How does a small protein grip a surface where oily and charged groups sit side by side? This site, formed from strands and loops, mixes aromatic rings and aliphatic side chains with acids, bases and backbone groups that pay a price for leaving water. The target is a secretion system C-terminal sorting domain-containing protein from the Bacteroidota/Chlorobiota group, and the binder is a nanobody. Every structure and outcome here comes from computation, and none has been measured.

Target sequence: MISSKHRNNQPEIPEKFSLKQNYPNPFNPITLIQFDIPKSGMVKLYIFDVTGRMIDVLVNEELSVGTYEYSFNAGELPSGVYFYKLESDGQKITKKMVLNK

Starting nanobody: EVQLVESGGGLVQAGGSLRLSCAASGSIFNLDLRRWYRQAPGKQRELVASITTLGYTKYVDSVKGRFTISRDNAENTLYLQMNSLKPEDTAVYYCWDLDYGPNTRDYWGQGTQVTVSS

Residues are numbered sequentially along each chain, without an antibody numbering scheme. Each trial edits the current lead, initially this starting design, and is compared with it.

The first trial changes the binder's aspartate 32 to tyrosine in CDR1 and tyrosine 56 to glutamate in CDR2. With these installed, the binder is predicted to prove far inferior. Asp32 had touched target Arg53 and hydrogen-bonded to the Met54 backbone, while Tyr56 lay against target Leu77 and Pro78. The variant cannot be placed reliably, so the cause is uncertain, though a charge seems ill suited to that oily patch.

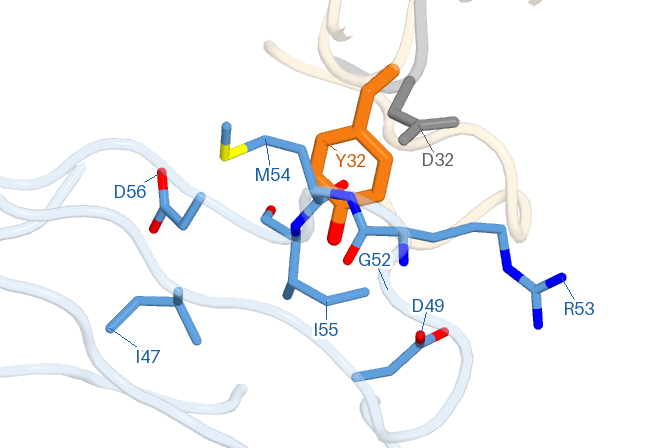
Aspartate 32 to tyrosine near target Arg53 and Met54, overlaid on the earlier pose, with the old side chain gray, the new one orange and the target blue. Each close-up shows one of several predicted models, with close polar atoms joined by dashes; a bond that most other predictions lack is treated as absent in the text.

Next come aspartate 32 to isoleucine, leucine 54 to phenylalanine in CDR2 and threonine 104 to serine in CDR3. The thing to know about these edits is that they greatly weaken the predicted interaction. Asp32 and Leu54 both met target Arg53, while Thr104 only grazed the target. Removing an acid beside an arginine may hurt, but there is no dependable pose to check.

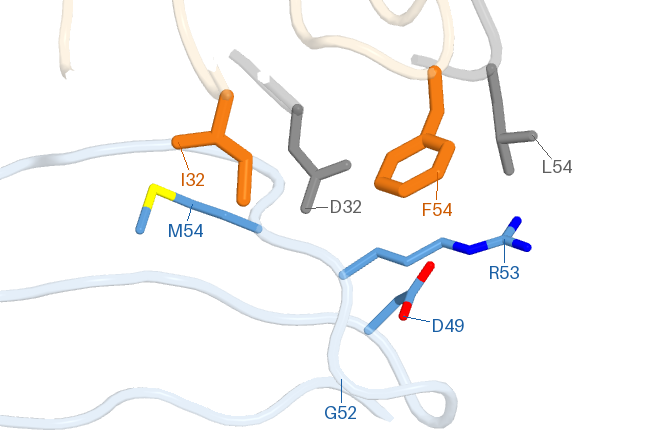
Aspartate 32 to isoleucine and leucine 54 to phenylalanine, with target Arg53 and Met54.

With threonine 52 to serine and leucine 54 to valine in CDR2, plus leucine 98 to phenylalanine in CDR3, the binder may well bind more avidly, the prediction says. The smaller CDR2 residues keep their target partners, Ile55 and Arg53. Leu98 touched only target Met54, whereas Phe98 also reaches Tyr46 and Val57, plausibly covering that hydrophobic surface better. The binder's Tyr56 gains contacts too and Asp32 loses some, so credit is hard to assign. All three edits enter the current lead.

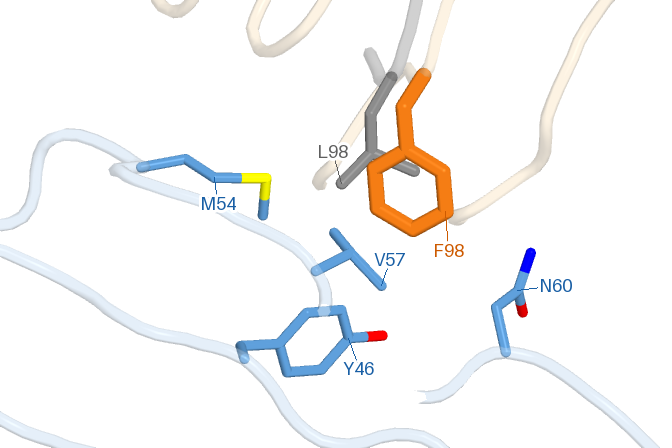
Leucine 98 to phenylalanine, with target Tyr46, Met54 and Val57.

With phenylalanine 29 to serine and leucine 31 to asparagine installed in CDR1, the design is expected to be a superior binder. Neither old residue held a lasting contact, and Ser29 has none either. Asn31, however, hydrogen-bonds to the target backbone at Gly52 and Met54 and rests against Arg53, whose backbone now bonds with that of binder Asn30. An amide can both donate and accept hydrogen bonds, which probably suits this loop. Both edits are carried forward.

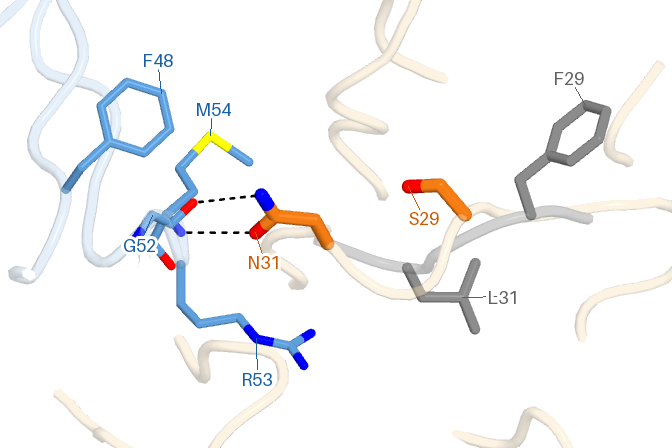
Leucine 31 to asparagine and phenylalanine 29 to serine near target Gly52, Arg53 and Met54, with the old binder overlaid on the new pose.

What matters about tyrosine 56 to aspartate, tyrosine 59 to leucine and phenylalanine 98 to serine is that together they sharply weaken modelled binding. In the current lead, Tyr56 covers target Ile55, Leu77 and Pro78, and Phe98 spans Lys44, Tyr46, Met54, Val57 and Asn60. Their small polar replacements hardly reach the target, so lost hydrophobic cover is the likely cost. Position 59 had little contact to lose.

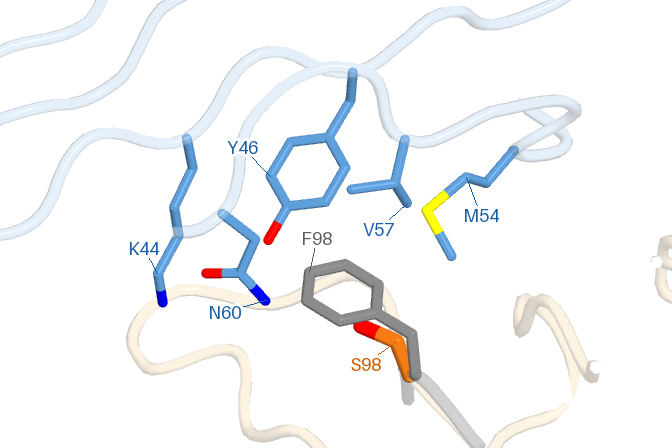
Phenylalanine 98 to serine, with target Tyr46, Met54 and Val57.

Given tyrosine 100 to valine and threonine 104 to leucine in CDR3, the binder is predicted to bind much as before. Tyr100 touched target Tyr46, Phe48 and Met54 and hydrogen-bonded to Lys85; valine keeps only Met54. Leu104 retains contact with target Lys44 and Tyr46 and adds a backbone hydrogen bond to Lys44, perhaps offsetting the loss. The current lead stays.

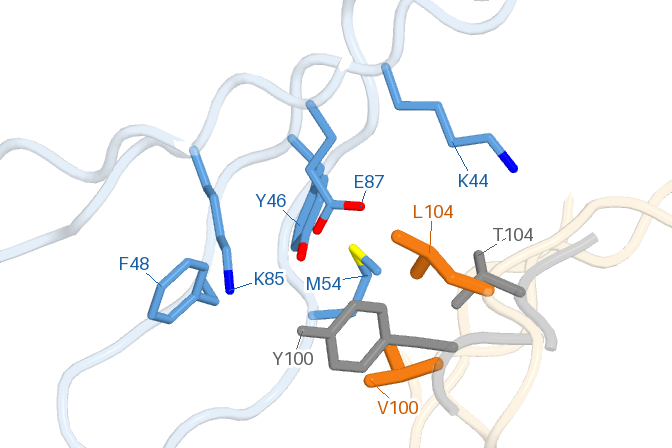
Tyrosine 100 to valine and threonine 104 to leucine, with target Lys44, Tyr46, Phe48 and Lys85.

Tyrosine 100 to glutamine and aspartate 106 to tryptophan, also in CDR3, yield an inferior binder in the calculation. Gln100, like valine, retains only target Met54. Trp106 trades a hydrogen bond with target Asn60 for contact with Met42, Lys44 and Asn60. That added surface apparently does not repay the losses.

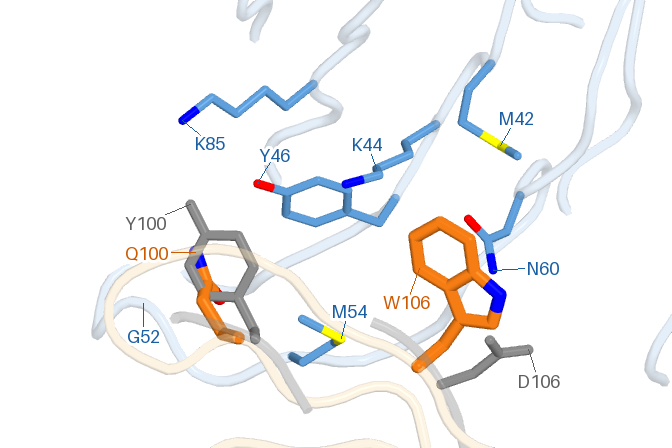
Tyrosine 100 to glutamine and aspartate 106 to tryptophan, with target Met42, Tyr46, Met54 and Asn60.

The point about threonine 53 to tryptophan and lysine 58 to methionine in CDR2 is that they weaken the predicted interaction. Trp53 finds target Arg53, where threonine had no steady partner. But uncharged Met58 gives up the lysine's salt bridge to target Asp56 and its hydrogen bond to the Asn73 backbone, which is the likelier explanation.

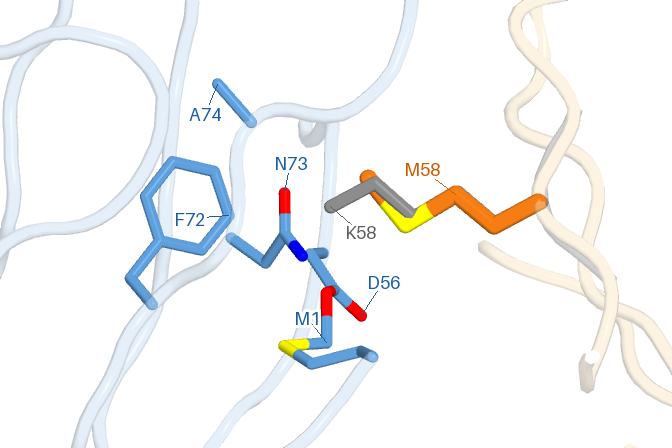
Lysine 58 to methionine, with target Asp56 and Asn73.

With asparagine 31 to glutamate, serine 52 to isoleucine and tyrosine 100 to phenylalanine, the binder is expected to bind far less avidly. Ile52 sits more firmly against target Ile55, and Phe100 keeps Tyr46 and Met54 but loses Phe48 and the Lys85 bond. Glu31, longer than asparagine and without its side-chain donor, loses the target loop, and the bond from binder Asn30 goes too. That looks like the main damage.

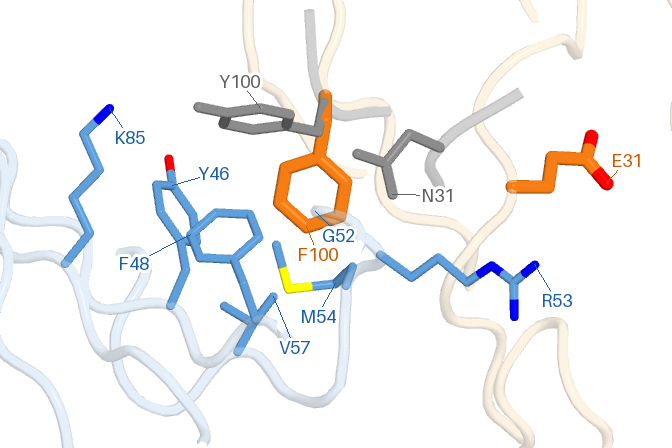
Asparagine 31 to glutamate and tyrosine 100 to phenylalanine, with target Tyr46, Gly52, Met54 and Lys85.

Once asparagine 31 to tyrosine and aspartate 106 to tyrosine are installed, the predicted binder is much inferior. Both old residues made hydrogen bonds, Asn31 to the target loop and Asp106 to target Asn60. Bulky rings may not reproduce them, but the pose is too uncertain to tell.

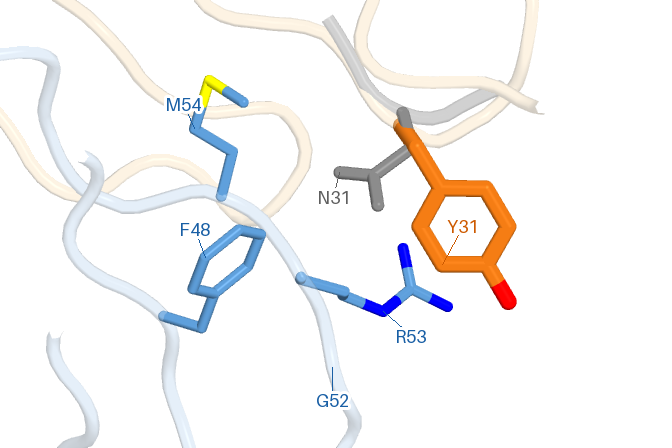
Asparagine 31 to tyrosine, with target Gly52, Arg53 and Met54.

Asparagine 31 to threonine and tyrosine 100 to valine together weaken the computed interaction. Thr31 stays against the target loop with a backbone-to-backbone bond to Met54, but the Gly52 bond and the one from binder Asn30 vanish. Val100 misses target Phe48 and Lys85. Since that valine was tolerated alongside Leu104, threonine is the suspect, although the leucine is absent here.

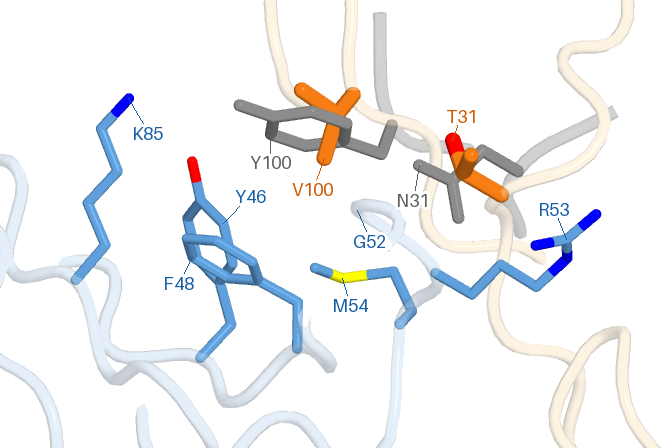
Asparagine 31 to threonine and tyrosine 100 to valine, with target Phe48, Gly52, Met54 and Lys85.

With leucine 33 to lysine in CDR1 and phenylalanine 98 to valine, the binder may well bind much less avidly, by the model's reckoning. Leu33 lay against target Asp56 and Val57, beside the surface under Phe98. No trustworthy pose emerges. A lysine might seem attractive near an aspartate, but it may be crowded there, and valine lacks the ring's reach.

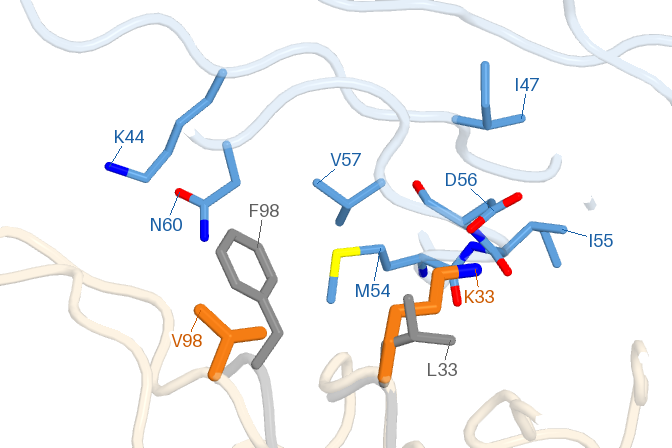
Leucine 33 to lysine and phenylalanine 98 to valine, overlaid on the earlier pose, with target Met54, Asp56 and Val57.

With asparagine 31 to histidine and arginine 35 to lysine in place in CDR1, the binder should prove far inferior, according to the prediction. His31 has no lasting hold on the target loop. Lys35 preserves the salt bridge to target Asp56 but drops arginine's hydrogen bond to the Val57 backbone. Keeping polarity and charge seems insufficient when the geometry changes.

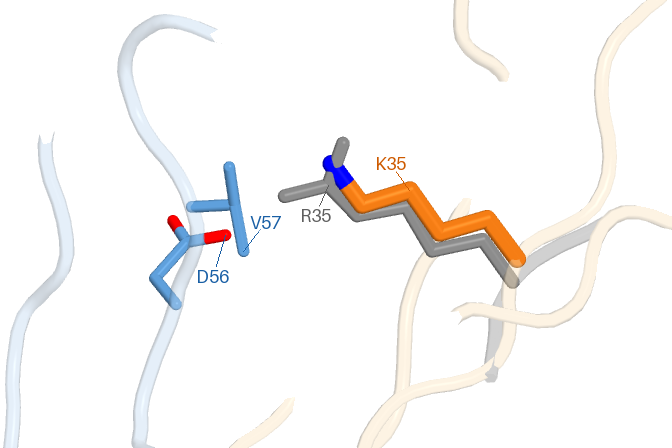
Arginine 35 to lysine, with target Asp56 and Val57.

The thing to know about leucine 33 to asparagine, phenylalanine 98 to tryptophan and tyrosine 100 to asparagine is that predicted binding falls steeply. Trp98 touches the same target residues as phenylalanine. Asn33 exchanges contact with target Asp56 and Val57 for a bond to the Ile55 backbone, and Asn100 keeps only Met54. Reduced nonpolar cover may be responsible, along with the lost bond from binder Asn30.

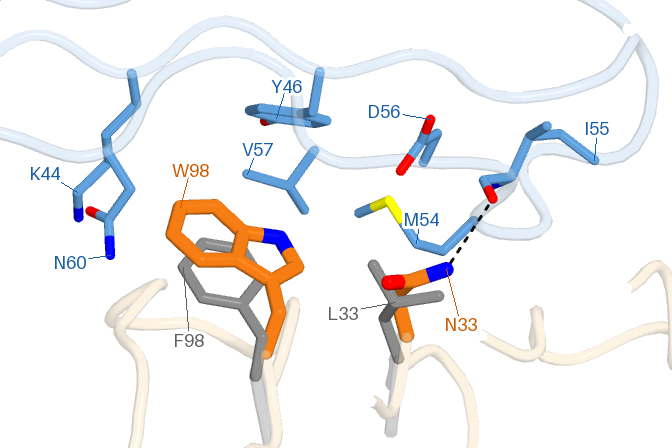
Leucine 33 to asparagine and phenylalanine 98 to tryptophan, with target Met54, Ile55, Asp56 and Val57.

With phenylalanine 98 to leucine and tyrosine 100 to tryptophan, the binder is expected to bind about as before. Leu98 retreats to target Met54 and Val57, while Trp100 covers Tyr46 and Phe48 without the Lys85 bond. The pair still spans the hydrophobic patch, which may explain the tie. Neither edit is kept.

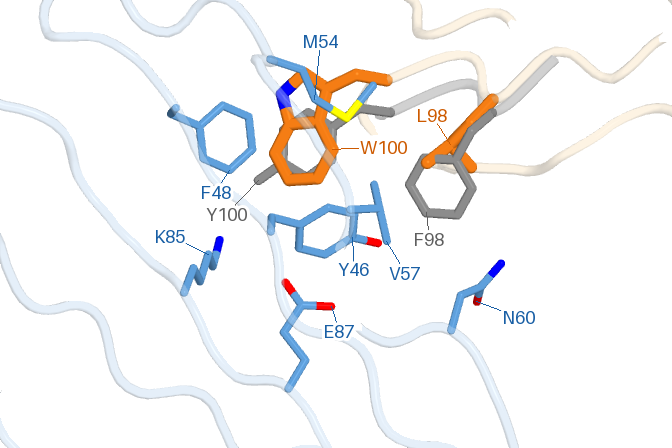
Phenylalanine 98 to leucine and tyrosine 100 to tryptophan, with target Tyr46, Phe48, Met54 and Val57.

Installing asparagine 31 to isoleucine and leucine 33 to arginine gives a far inferior binder in the model. Isoleucine has no side-chain group to bond with the target loop, and arginine brings a long charged chain to where leucine met target Asp56 and Val57. Without a credible pose, either could be responsible.

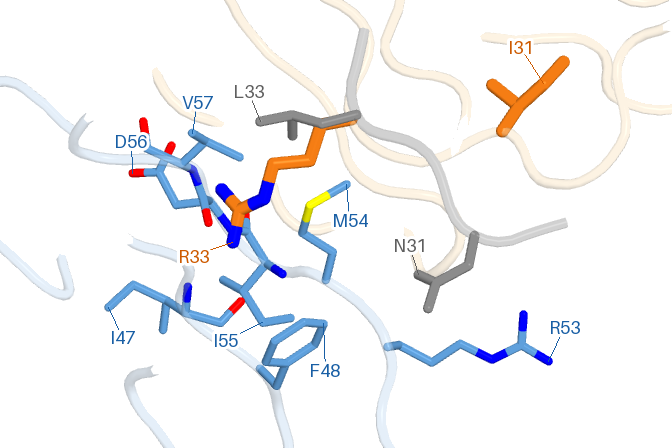
Asparagine 31 to isoleucine and leucine 33 to arginine, overlaid on the earlier pose, with target Arg53, Met54, Asp56 and Val57.

What stands out about asparagine 31 to leucine and phenylalanine 98 to leucine, both returns to starting residues, is that they greatly weaken the predicted interaction. Leu31 lets go of the target loop, and Leu98 touches only target Tyr46 and Met54. Leucine at 98 was tolerated beside Trp100, which again points toward position 31 without isolating it.

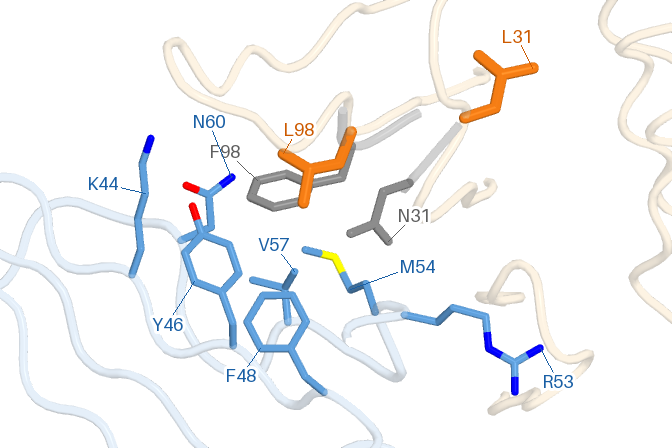
Asparagine 31 to leucine and phenylalanine 98 to leucine, with target Tyr46, Arg53 and Met54.

With leucine 33 to valine and phenylalanine 98 to tyrosine, the binder is predicted to bind more avidly. Val33 stays nonpolar, keeping target Asp56 and exchanging Val57 for Met54. Tyr98 retains the ring's contacts with target Tyr46, Met54, Val57 and Asn60 and adds hydrogen bonds to Lys44 and Tyr46. Its hydroxyl plausibly suits the patch's polar rim, though binder Tyr56 also gains target Asp56 and Phe72. Both edits join the current lead.

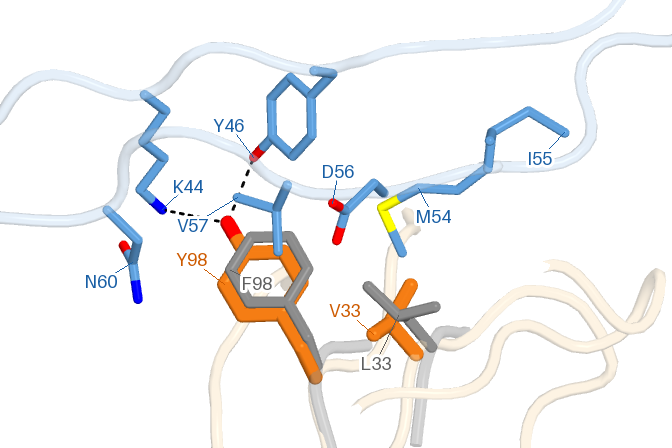
Leucine 33 to valine and phenylalanine 98 to tyrosine, with target Lys44, Tyr46, Met54 and Asp56.

That design is the best overall, with a confidently modelled interface and predicted binding far better than the start. It carries Ser29, Asn31, Val33, Ser52, Val54 and Tyr98.

Final sequence: EVQLVESGGGLVQAGGSLRLSCAASGSISNNDVRRWYRQAPGKQRELVASISTVGYTKYVDSVKGRFTISRDNAENTLYLQMNSLKPEDTAVYYCWDYDYGPNTRDYWGQGTQVTVSS

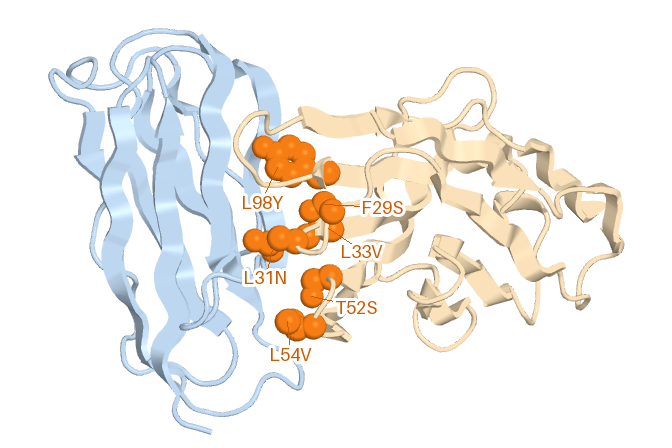
The final complex, with the target pale blue, the binder pale orange and side chains that differ from the start as orange spheres.

For this target, the predictions favor a compact amide at binder position 31, bonded to the backbone of the Gly52 to Met54 loop, and a modest nonpolar side chain at 33. They favor Arg35 and Lys58 paired with target Asp56, and Tyr56 over target Ile55, Phe72, Ala74 and Leu77, with small residues sufficing at 52 and 54. In CDR3 they favor aromatic cover for target Tyr46, Phe48, Met54 and Val57, supplied by Trp96, Tyr98 and Tyr100, with the tyrosines also bonding to the lysines at the rim. Position 100 shows some latitude, accepting valine or tryptophan alongside other edits.

The predictions argue against replacing Asn31, putting a charge at 33 or 56, removing the charge at 58, or leaving small polar residues at 98 or 100. Because every trial combines edits, these preferences remain inferences about individual positions.